Engineer: A lone tyrosine stands among the largely aliphatic side chains of this site on bacterial polyhydroxyalkanoic acid synthase. The binder is a 69-residue minibinder with two helices.

The target sequence is: MSNKITVTVPHNLGVETARKRLAERIEALQREYVDKVAQSEVIWSGDVATVRVAALGQTATAQMTVLPELVRIEVQLPWLLAKLSGALQGFISHNANDVLRIGAKKS

The starting binder is: SKKEAIKALKKAIKRNKKMIKEVKEKLEELDEDDEEEKMRLNIAAAQLVGSLATNMLALIQLLIEEDDN

This is the structural model for those sequences.
Amino acid sequence: MSNKITVTVPHNLGVETARKRLAERIEALQREYVDKVAQSEVIWSGDVATVRVAALGQTATAQMTVLPELVRIEVQLPWLLAKLSGALQGFISHNANDVLRIGAKKS
Amino acid sequence: SKKEAIKALKKAIKRNKKMIKEVKEKLEELDEDDEEEKMRLNIAAAQLVGSLATNMLALIQLLIEEDDN
Repeated sequence: MSNKITVTVPHNLGVETARKRLAERIEALQREYVDKVAQSEVIWSGDVATVRVAALGQTATAQMTVLPELVRIEVQLPWLLAKLSGALQGFISHNANDVLRIGAKKS
Repeated sequence: SKKEAIKALKKAIKRNKKMIKEVKEKLEELDEDDEEEKMRLNIAAAQLVGSLATNMLALIQLLIEEDDN
């Protein structure tokens, strides 16, 4: 199960302020980037936000836990990436570029 | 710097959205018996969604400490 990323990010805000700012930033990003191409949802349970990003039948999910001096983020990547996880970082960049160039060949 | 990282992440998110749109269009145009290209497009979609999610989260974390106090 190597399709999960865990990150911790320090802060000096305290739980209440960090939670408020995190919620505001999530809402702003959803407003800016939620459209017909990609959807996002957020659900809060106490100091834990669960965020889902979805497009084209692919889903990534993040849980963000607000703690007094850090935010812990656990990201679950789309299932298809788990099958490719060993070589994935270099391959992801190449594959996305190839998709763009392949479109030019069809004419 | 943090300010430059924020700019770079915002630009990467916009690029991710544009590329997702392009993959969507290619999937809609795809001949149904081209299974290899369908697989390539699904892999591209998965990596773009993963990149979008991680870029949005990285941006959120940089912005937590930057607000006006």

Analyst: All the structures and binding effects I describe are computed predictions, not measurements. Each variant is compared with the parent, meaning the best design so far.

Engineer: Is binding up, down or flat after p.Lys17Ile with p.Met56Trp?

Analyst: Up, by prediction, so this becomes the parent. On binder helix 1, Ile17 gives up lysine's salt bridge to target Asp35, keeps target Tyr33 and adds Val37. On helix 2, Met56 meets only target Leu29, whereas Trp56 also reaches Ile26, Gln30, Val34, Val51 and Val53, and the pose shifts. The large ring plausibly fills a hydrophobic pocket, though neither edit can be credited alone.

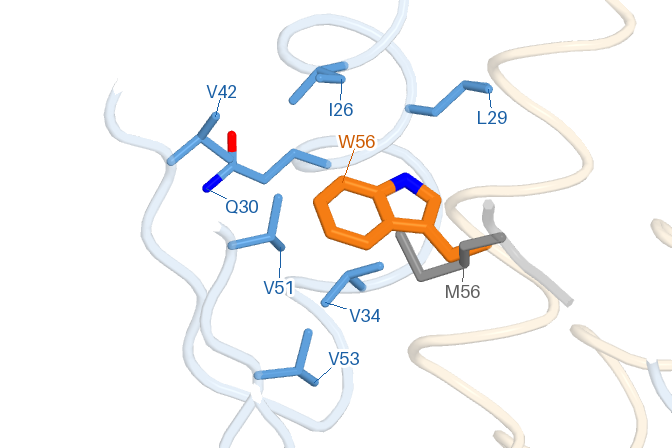
The p.Met56Trp edit, old side chain gray and new orange, with target residues including Ile26, Leu29 and Val51 in blue. Dashes in these pictures mark polar contacts in a single prediction; only those that persist from model to model count as bonds in the text.

Engineer: Would the p.Glu4Ala variant outcompete the parent for the target?

Analyst: Plausibly not; they are modelled as evenly matched. Position 4 lies near the start of binder helix 1, where neither side chain makes lasting contact with the target.

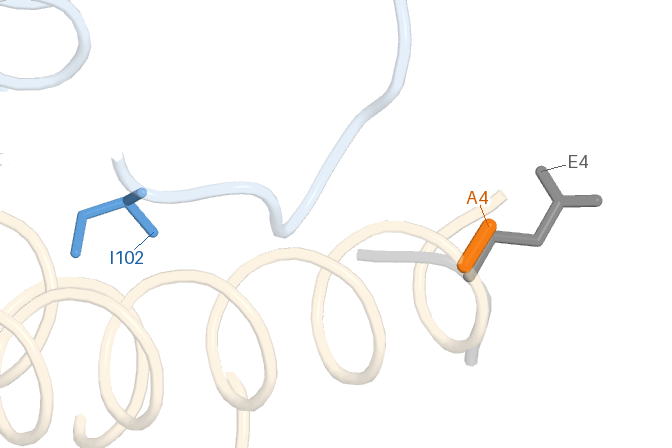
The p.Glu4Ala edit with target Ile102.

Engineer: Is it fair to say that p.Leu62Met outperforms the parent?

Analyst: No, predicted binding is on par. Leu62 on binder helix 2 rests against target Leu100, while methionine finds no stable partner, which suggests that this contact contributes little.

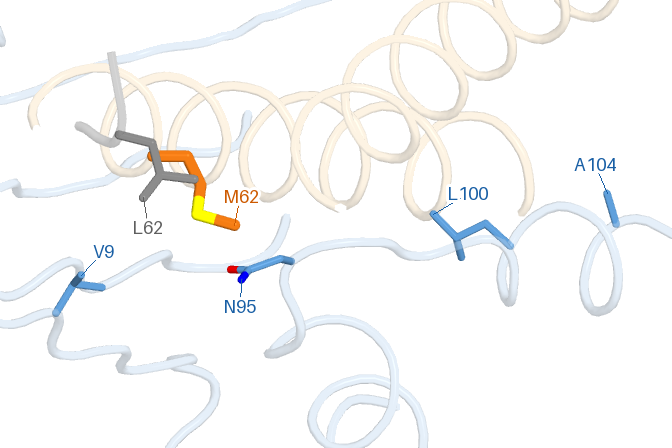
The p.Leu62Met edit with target Val9, Asn95, Leu100 and Ala104.

Engineer: Do p.Ala45Tyr and p.Ala58Leu together make a better binder?

Analyst: No, a far worse one is predicted. In the parent, these helix 2 alanines sit against target Leu56 and Leu100, respectively. The variant cannot be placed reliably on the target, so it offers no contacts to interpret. Crowding by a larger side chain is plausible, but the pair does not show which one.

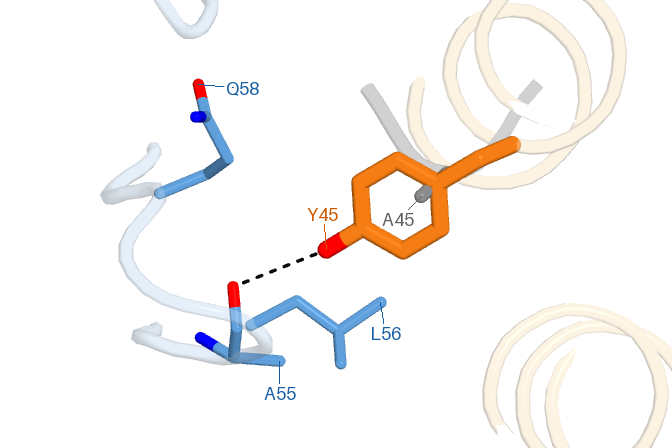
The p.Ala45Tyr edit with target Ala55, Leu56 and Gln58.

Engineer: Is p.Leu59Phe expected to increase affinity?

Analyst: No, a decrease is expected. Both side chains reach from binder helix 2 to target Leu29, but with phenylalanine the pose moves, and target Arg21 meets binder Asp67 instead of Ile64. The rigid ring may seat the helix less well.

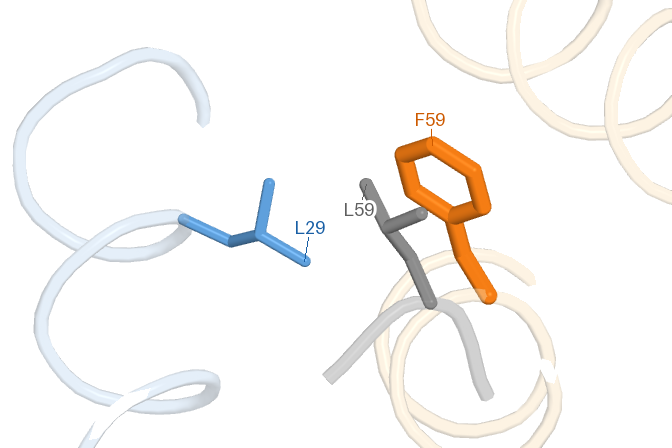
The p.Leu59Phe edit with target Leu29.

Engineer: Up, down or flat after p.Lys21Arg?

Analyst: Flat, as computed. Either residue on binder helix 1 leans on target Val37, probably through the hydrocarbon stretch that both long, positive side chains offer.

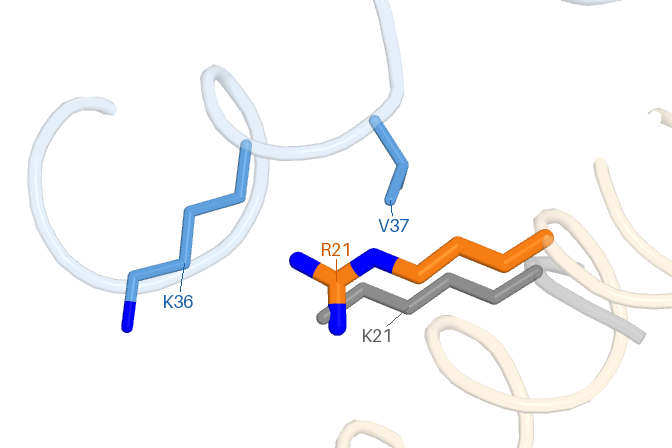
The p.Lys21Arg edit with target Lys36 and Val37.

Engineer: Would p.Glu65Asp beat the parent in a competition for the target?

Analyst: Probably not; the predictions are about level. Glu65, in the binder's tail loop, touches target His11, and the shorter aspartate has no persistent contact. Binder Ile43 picks up target Ile92, with no evident net benefit.

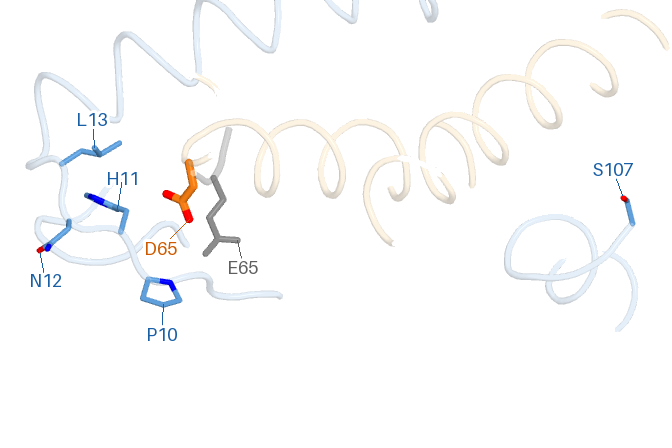
The p.Glu65Asp edit with target Pro10, His11, Asn12 and Leu13.

Engineer: Is it correct that p.Ile60Ala outperforms the parent?

Analyst: Yes, by a large predicted margin, and it is carried forward. Ile60 on binder helix 2 contacts target Leu22, Arg25, Ile26 and Leu29, while alanine keeps only Arg25 and Ile26. However, binder Trp56, a turn away, now reaches target Ser40 and Val42 and hydrogen-bonds to the backbone of Ile26. I infer that removing bulk lets the tryptophan settle deeper, where its ring NH can find a partner.

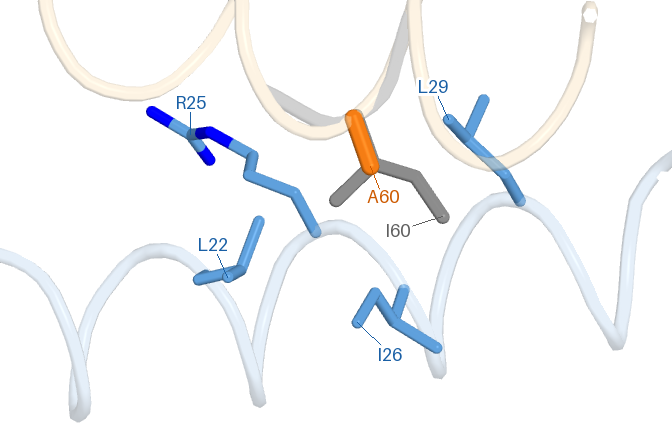
The p.Ile60Ala edit with target Leu22, Arg25, Ile26 and Leu29.

Engineer: Does p.Glu65Asp make this new parent a better binder?

Analyst: No, it is modelled as no different. Binder Glu65 now lies against target His11 and Leu13 and hydrogen-bonds to the Asn12 backbone. Aspartate only grazes target Leu13 and Arg21, so those loop interactions appear dispensable.

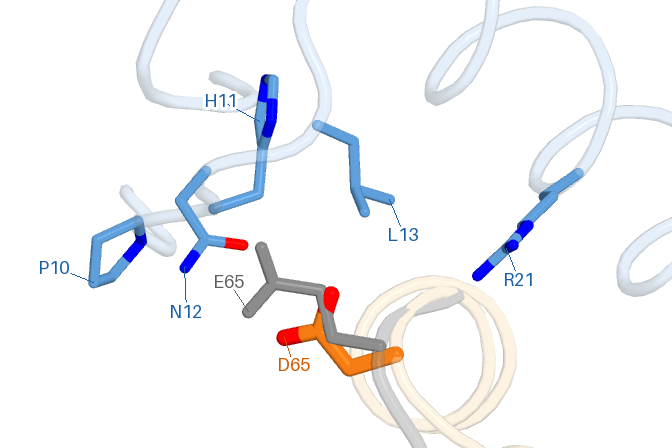
The p.Glu65Asp edit with target His11, Asn12, Leu13 and Arg21.

Engineer: Should p.Ser1Gln with p.Ala58Ile raise affinity?

Analyst: No change is expected. At the binder's N-terminus, serine brushes target Ile102 and Gly103, and glutamine holds on to nothing. On helix 2, position 58 trades target Leu100 for Val7, perhaps an even exchange of hydrophobic contacts.

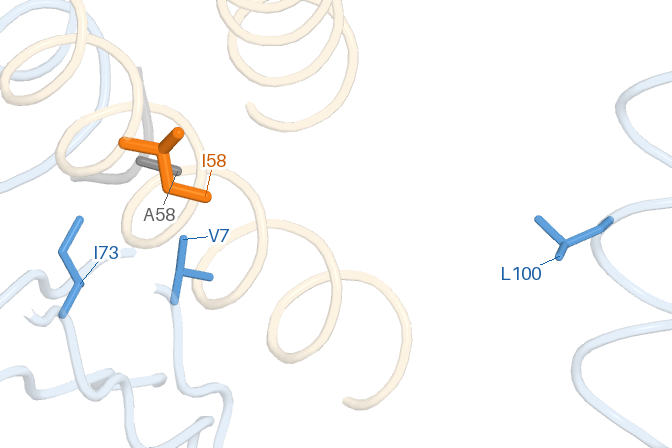
The p.Ala58Ile edit with target Val7, Ile73 and Leu100.

Engineer: Which way does binding go after p.Ala58Met with p.Ala60Leu?

Analyst: Down, in the prediction. Binder Met58 also swaps target Leu100 for Val7. Binder Leu60 adds target Leu22, Leu29 and Met64, but Trp56 loses its hydrogen bond and its contacts with target Ser40 and Val42. That echoes the earlier isoleucine, so I suspect bulk at position 60, although the methionine may contribute.

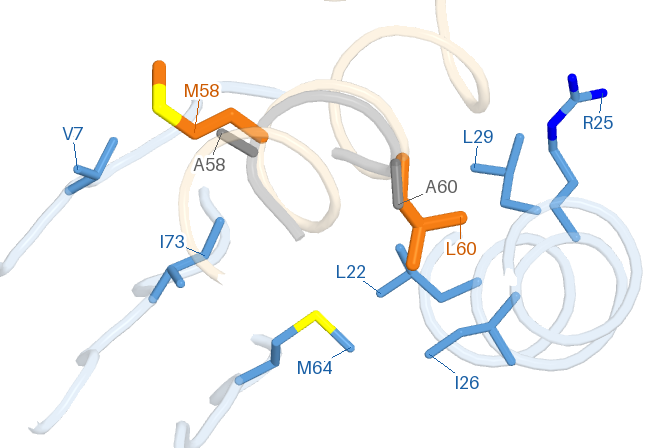
The p.Ala60Leu and p.Ala58Met edits with target Val7, Leu22, Ile26, Leu29 and Met64.

Engineer: Would a variant with p.Leu57Phe and p.Gln61Arg outcompete the parent?

Analyst: No, it is predicted to lose. On binder helix 2, Phe57 keeps leucine's contacts with target Ile26, Val51, Met64 and Ile73 and adds Ala62. Binder Arg61 stays against target Val9 and Val71, but hydrogen-bonds to the backbone of Pro10 instead of Val9. Further along, binder Ile64 loses target His11, and binder Glu65 loses target Asn12 and Leu13. Either larger residue might be nudging the helix end away.

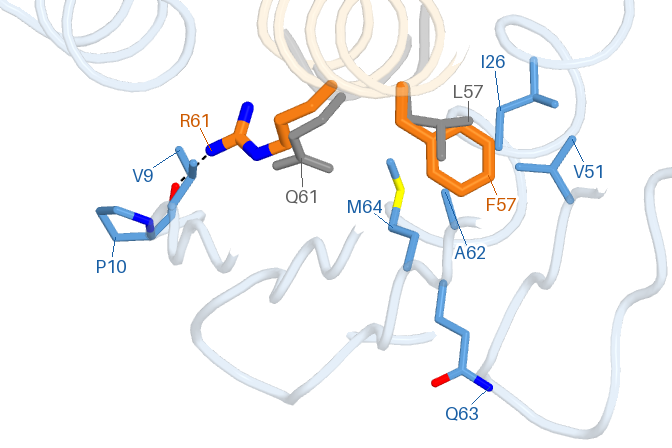
The p.Leu57Phe and p.Gln61Arg edits with target Val9, Pro10, Val51, Ala62 and Met64.

Engineer: Can I say that p.Leu59Ile outperforms the parent?

Analyst: No, it underperforms in the prediction. Position 59 still meets target Leu29, but binder Leu63 loses that same residue, and binder Gln47 loses target Ile92. Isoleucine branches closer to the backbone, and since phenylalanine also falls short, leucine's shape seems to matter beyond its hydrophobicity.

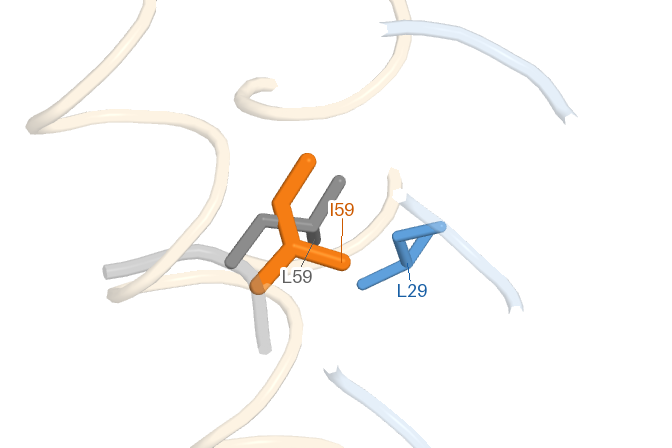
The p.Leu59Ile edit with target Leu29.

Engineer: Does p.Leu52Asp improve the binder?

Analyst: No, it makes predicted binding far worse. Leu52 on binder helix 2 only skims target Val34, Val37, Ala38 and Val53, and aspartate skims Val34 and Val53. Yet nearby binder Trp56 loses target Ser40, Val42 and the hydrogen bond to Ile26. A charge is costly to strip of water among valines, and it probably unsettles the tryptophan too.

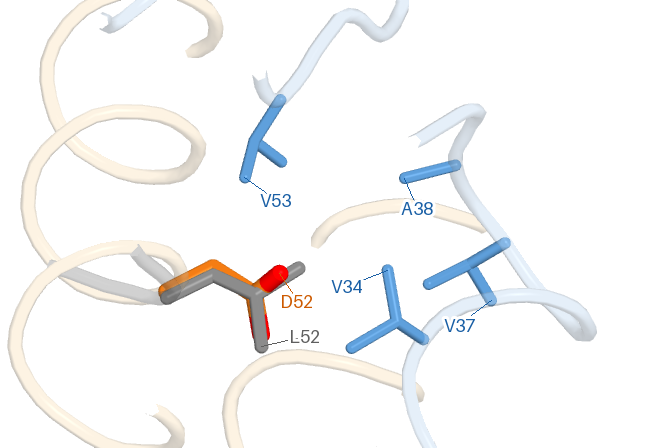
The p.Leu52Asp edit with target Val34, Val37, Ala38 and Val53.

Engineer: Is higher affinity expected from p.Glu65Ser?

Analyst: No, it is expected to stay about the same. Serine reduces this loop position's contacts to a light touch on target Leu13. Binder Leu9 and Ile64 also lose target Val99 and His11, respectively, at no apparent cost.

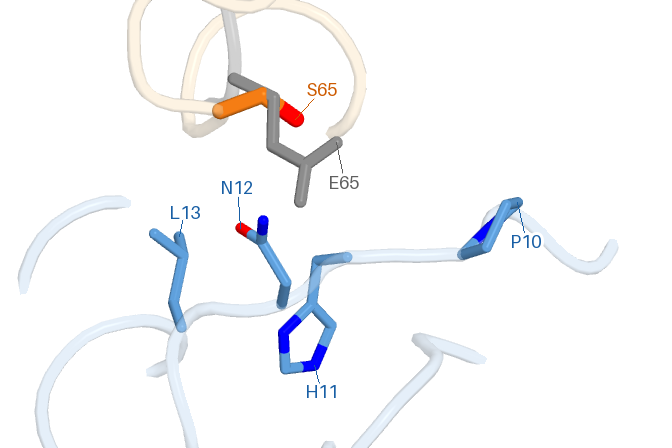
The p.Glu65Ser edit with target Pro10, His11, Asn12 and Leu13.

Engineer: And after p.Asp68Ser: up, down or flat?

Analyst: Computed binding is flat. Asp68, in the binder's tail, forms a salt bridge with target Arg21, while serine has no regular partner. Such bridges often add little when water competes for both charges, which may apply here.

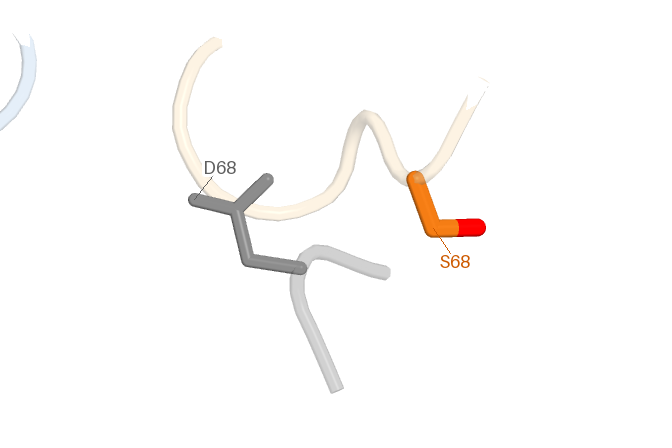
The p.Asp68Ser edit, with the old binder overlaid on the new pose and no target residue near enough to draw.

Engineer: Would p.Ala53Leu win out over the parent?

Analyst: Plausibly not; they look evenly matched as modelled. Ala53 on binder helix 2 touches target Val53, and leucine extends to target Val51, Ala60, Thr61 and Ala62 as well. Other binder residues lose target Leu84, Ile92 and Val99, which may offset the added packing.

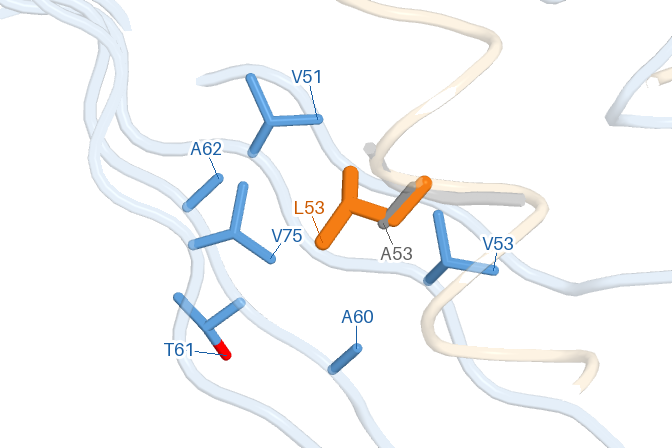
The p.Ala53Leu edit with target Val51, Val53, Ala60, Thr61 and Ala62.

Engineer: Is it accurate to say that p.Glu65Lys outperforms the parent?

Analyst: No, predicted performance is on par. Lysine lacks glutamate's hydrogen bond and makes only glancing contact with target Asn12, Leu13 and Arg21. This binder loop position appears to tolerate even a reversed charge.

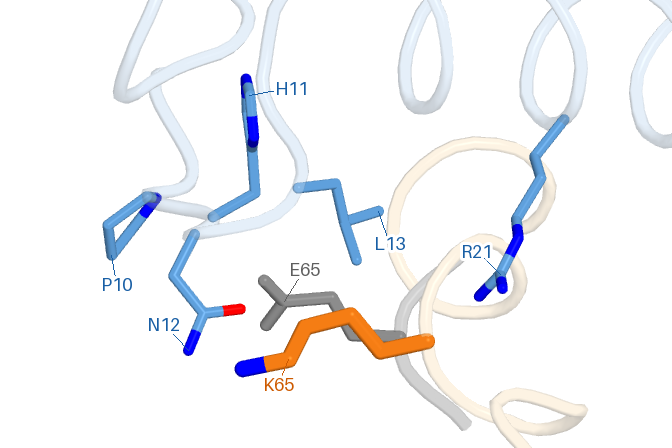
The p.Glu65Lys edit with target His11, Asn12, Leu13 and Arg21.

Engineer: Does p.Gln61Ala make this a better binder?

Analyst: Yes, the prediction says it does, and it becomes the parent. Late in binder helix 2, alanine gives up glutamine's hydrogen bond to the target Val9 backbone but still nestles against Val9 and Val71. Binder Leu62 gains target Val9, and binder Glu66 gains a backbone hydrogen bond with target Arg25, although some contacts lapse, including binder Leu57 with target Ile26. A small residue may let the helix end sit closer, which is consistent with the poorer arginine-containing variant.

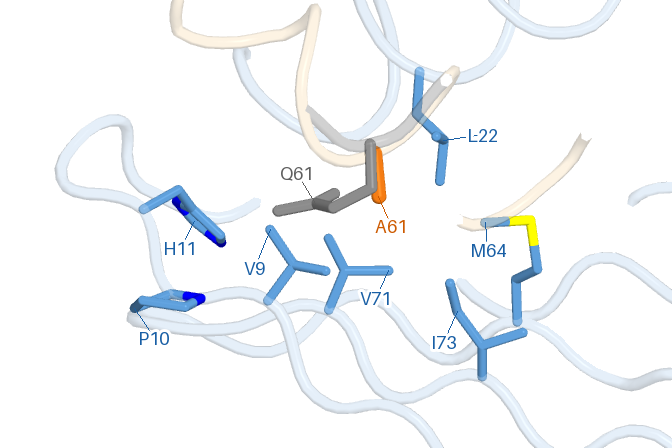
The p.Gln61Ala edit with target Val9, Pro10, His11 and Val71.

Engineer: Which design ranks best overall?

Analyst: The one carrying p.Lys17Ile, p.Met56Trp, p.Ile60Ala and p.Gln61Ala. It is predicted to bind far better than the start, and its interface is modelled with confidence.

Its sequence is: SKKEAIKALKKAIKRNIKMIKEVKEKLEELDEDDEEEKMRLNIAAAQLVGSLATNWLALAALLIEEDDN

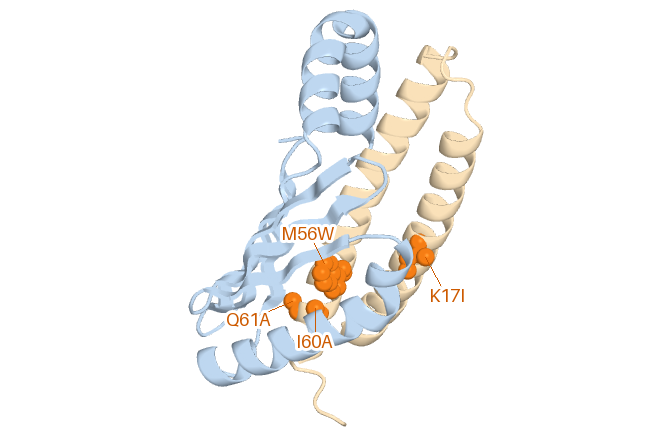
The whole final complex, target pale blue and binder pale orange, with side chains that differ from the start as orange spheres.

Engineer: What does this target want from a binder?

Analyst: The predictions favor a hydrophobic helix 2 with large and small side chains in particular places. Binder Trp56 occupies the pocket lined by target Ile26, Leu29, Val42 and Val51, with alanines at binder positions 60 and 61 apparently allowing a close fit. Leucine suits binder positions 52, 57 and 59, while Ala45, Ala46 and Val49 cover the target patch around Leu56, Gln58 and Pro78. From helix 1, Ile13, Ile17 and Ile20 supply nonpolar contact across target Tyr33, Val37 and Leu56.

They disfavor bulk at binder position 60, aspartate at 52, and phenylalanine or isoleucine at 59, along with the pairs Tyr45 with Leu58 and Phe57 with Arg61. The edits at positions 4, 21, 53, 62, 65 and 68 make little difference. Overall, they favor leaving the tryptophan room and nonpolar neighbors over adding contacts wherever a side chain can reach.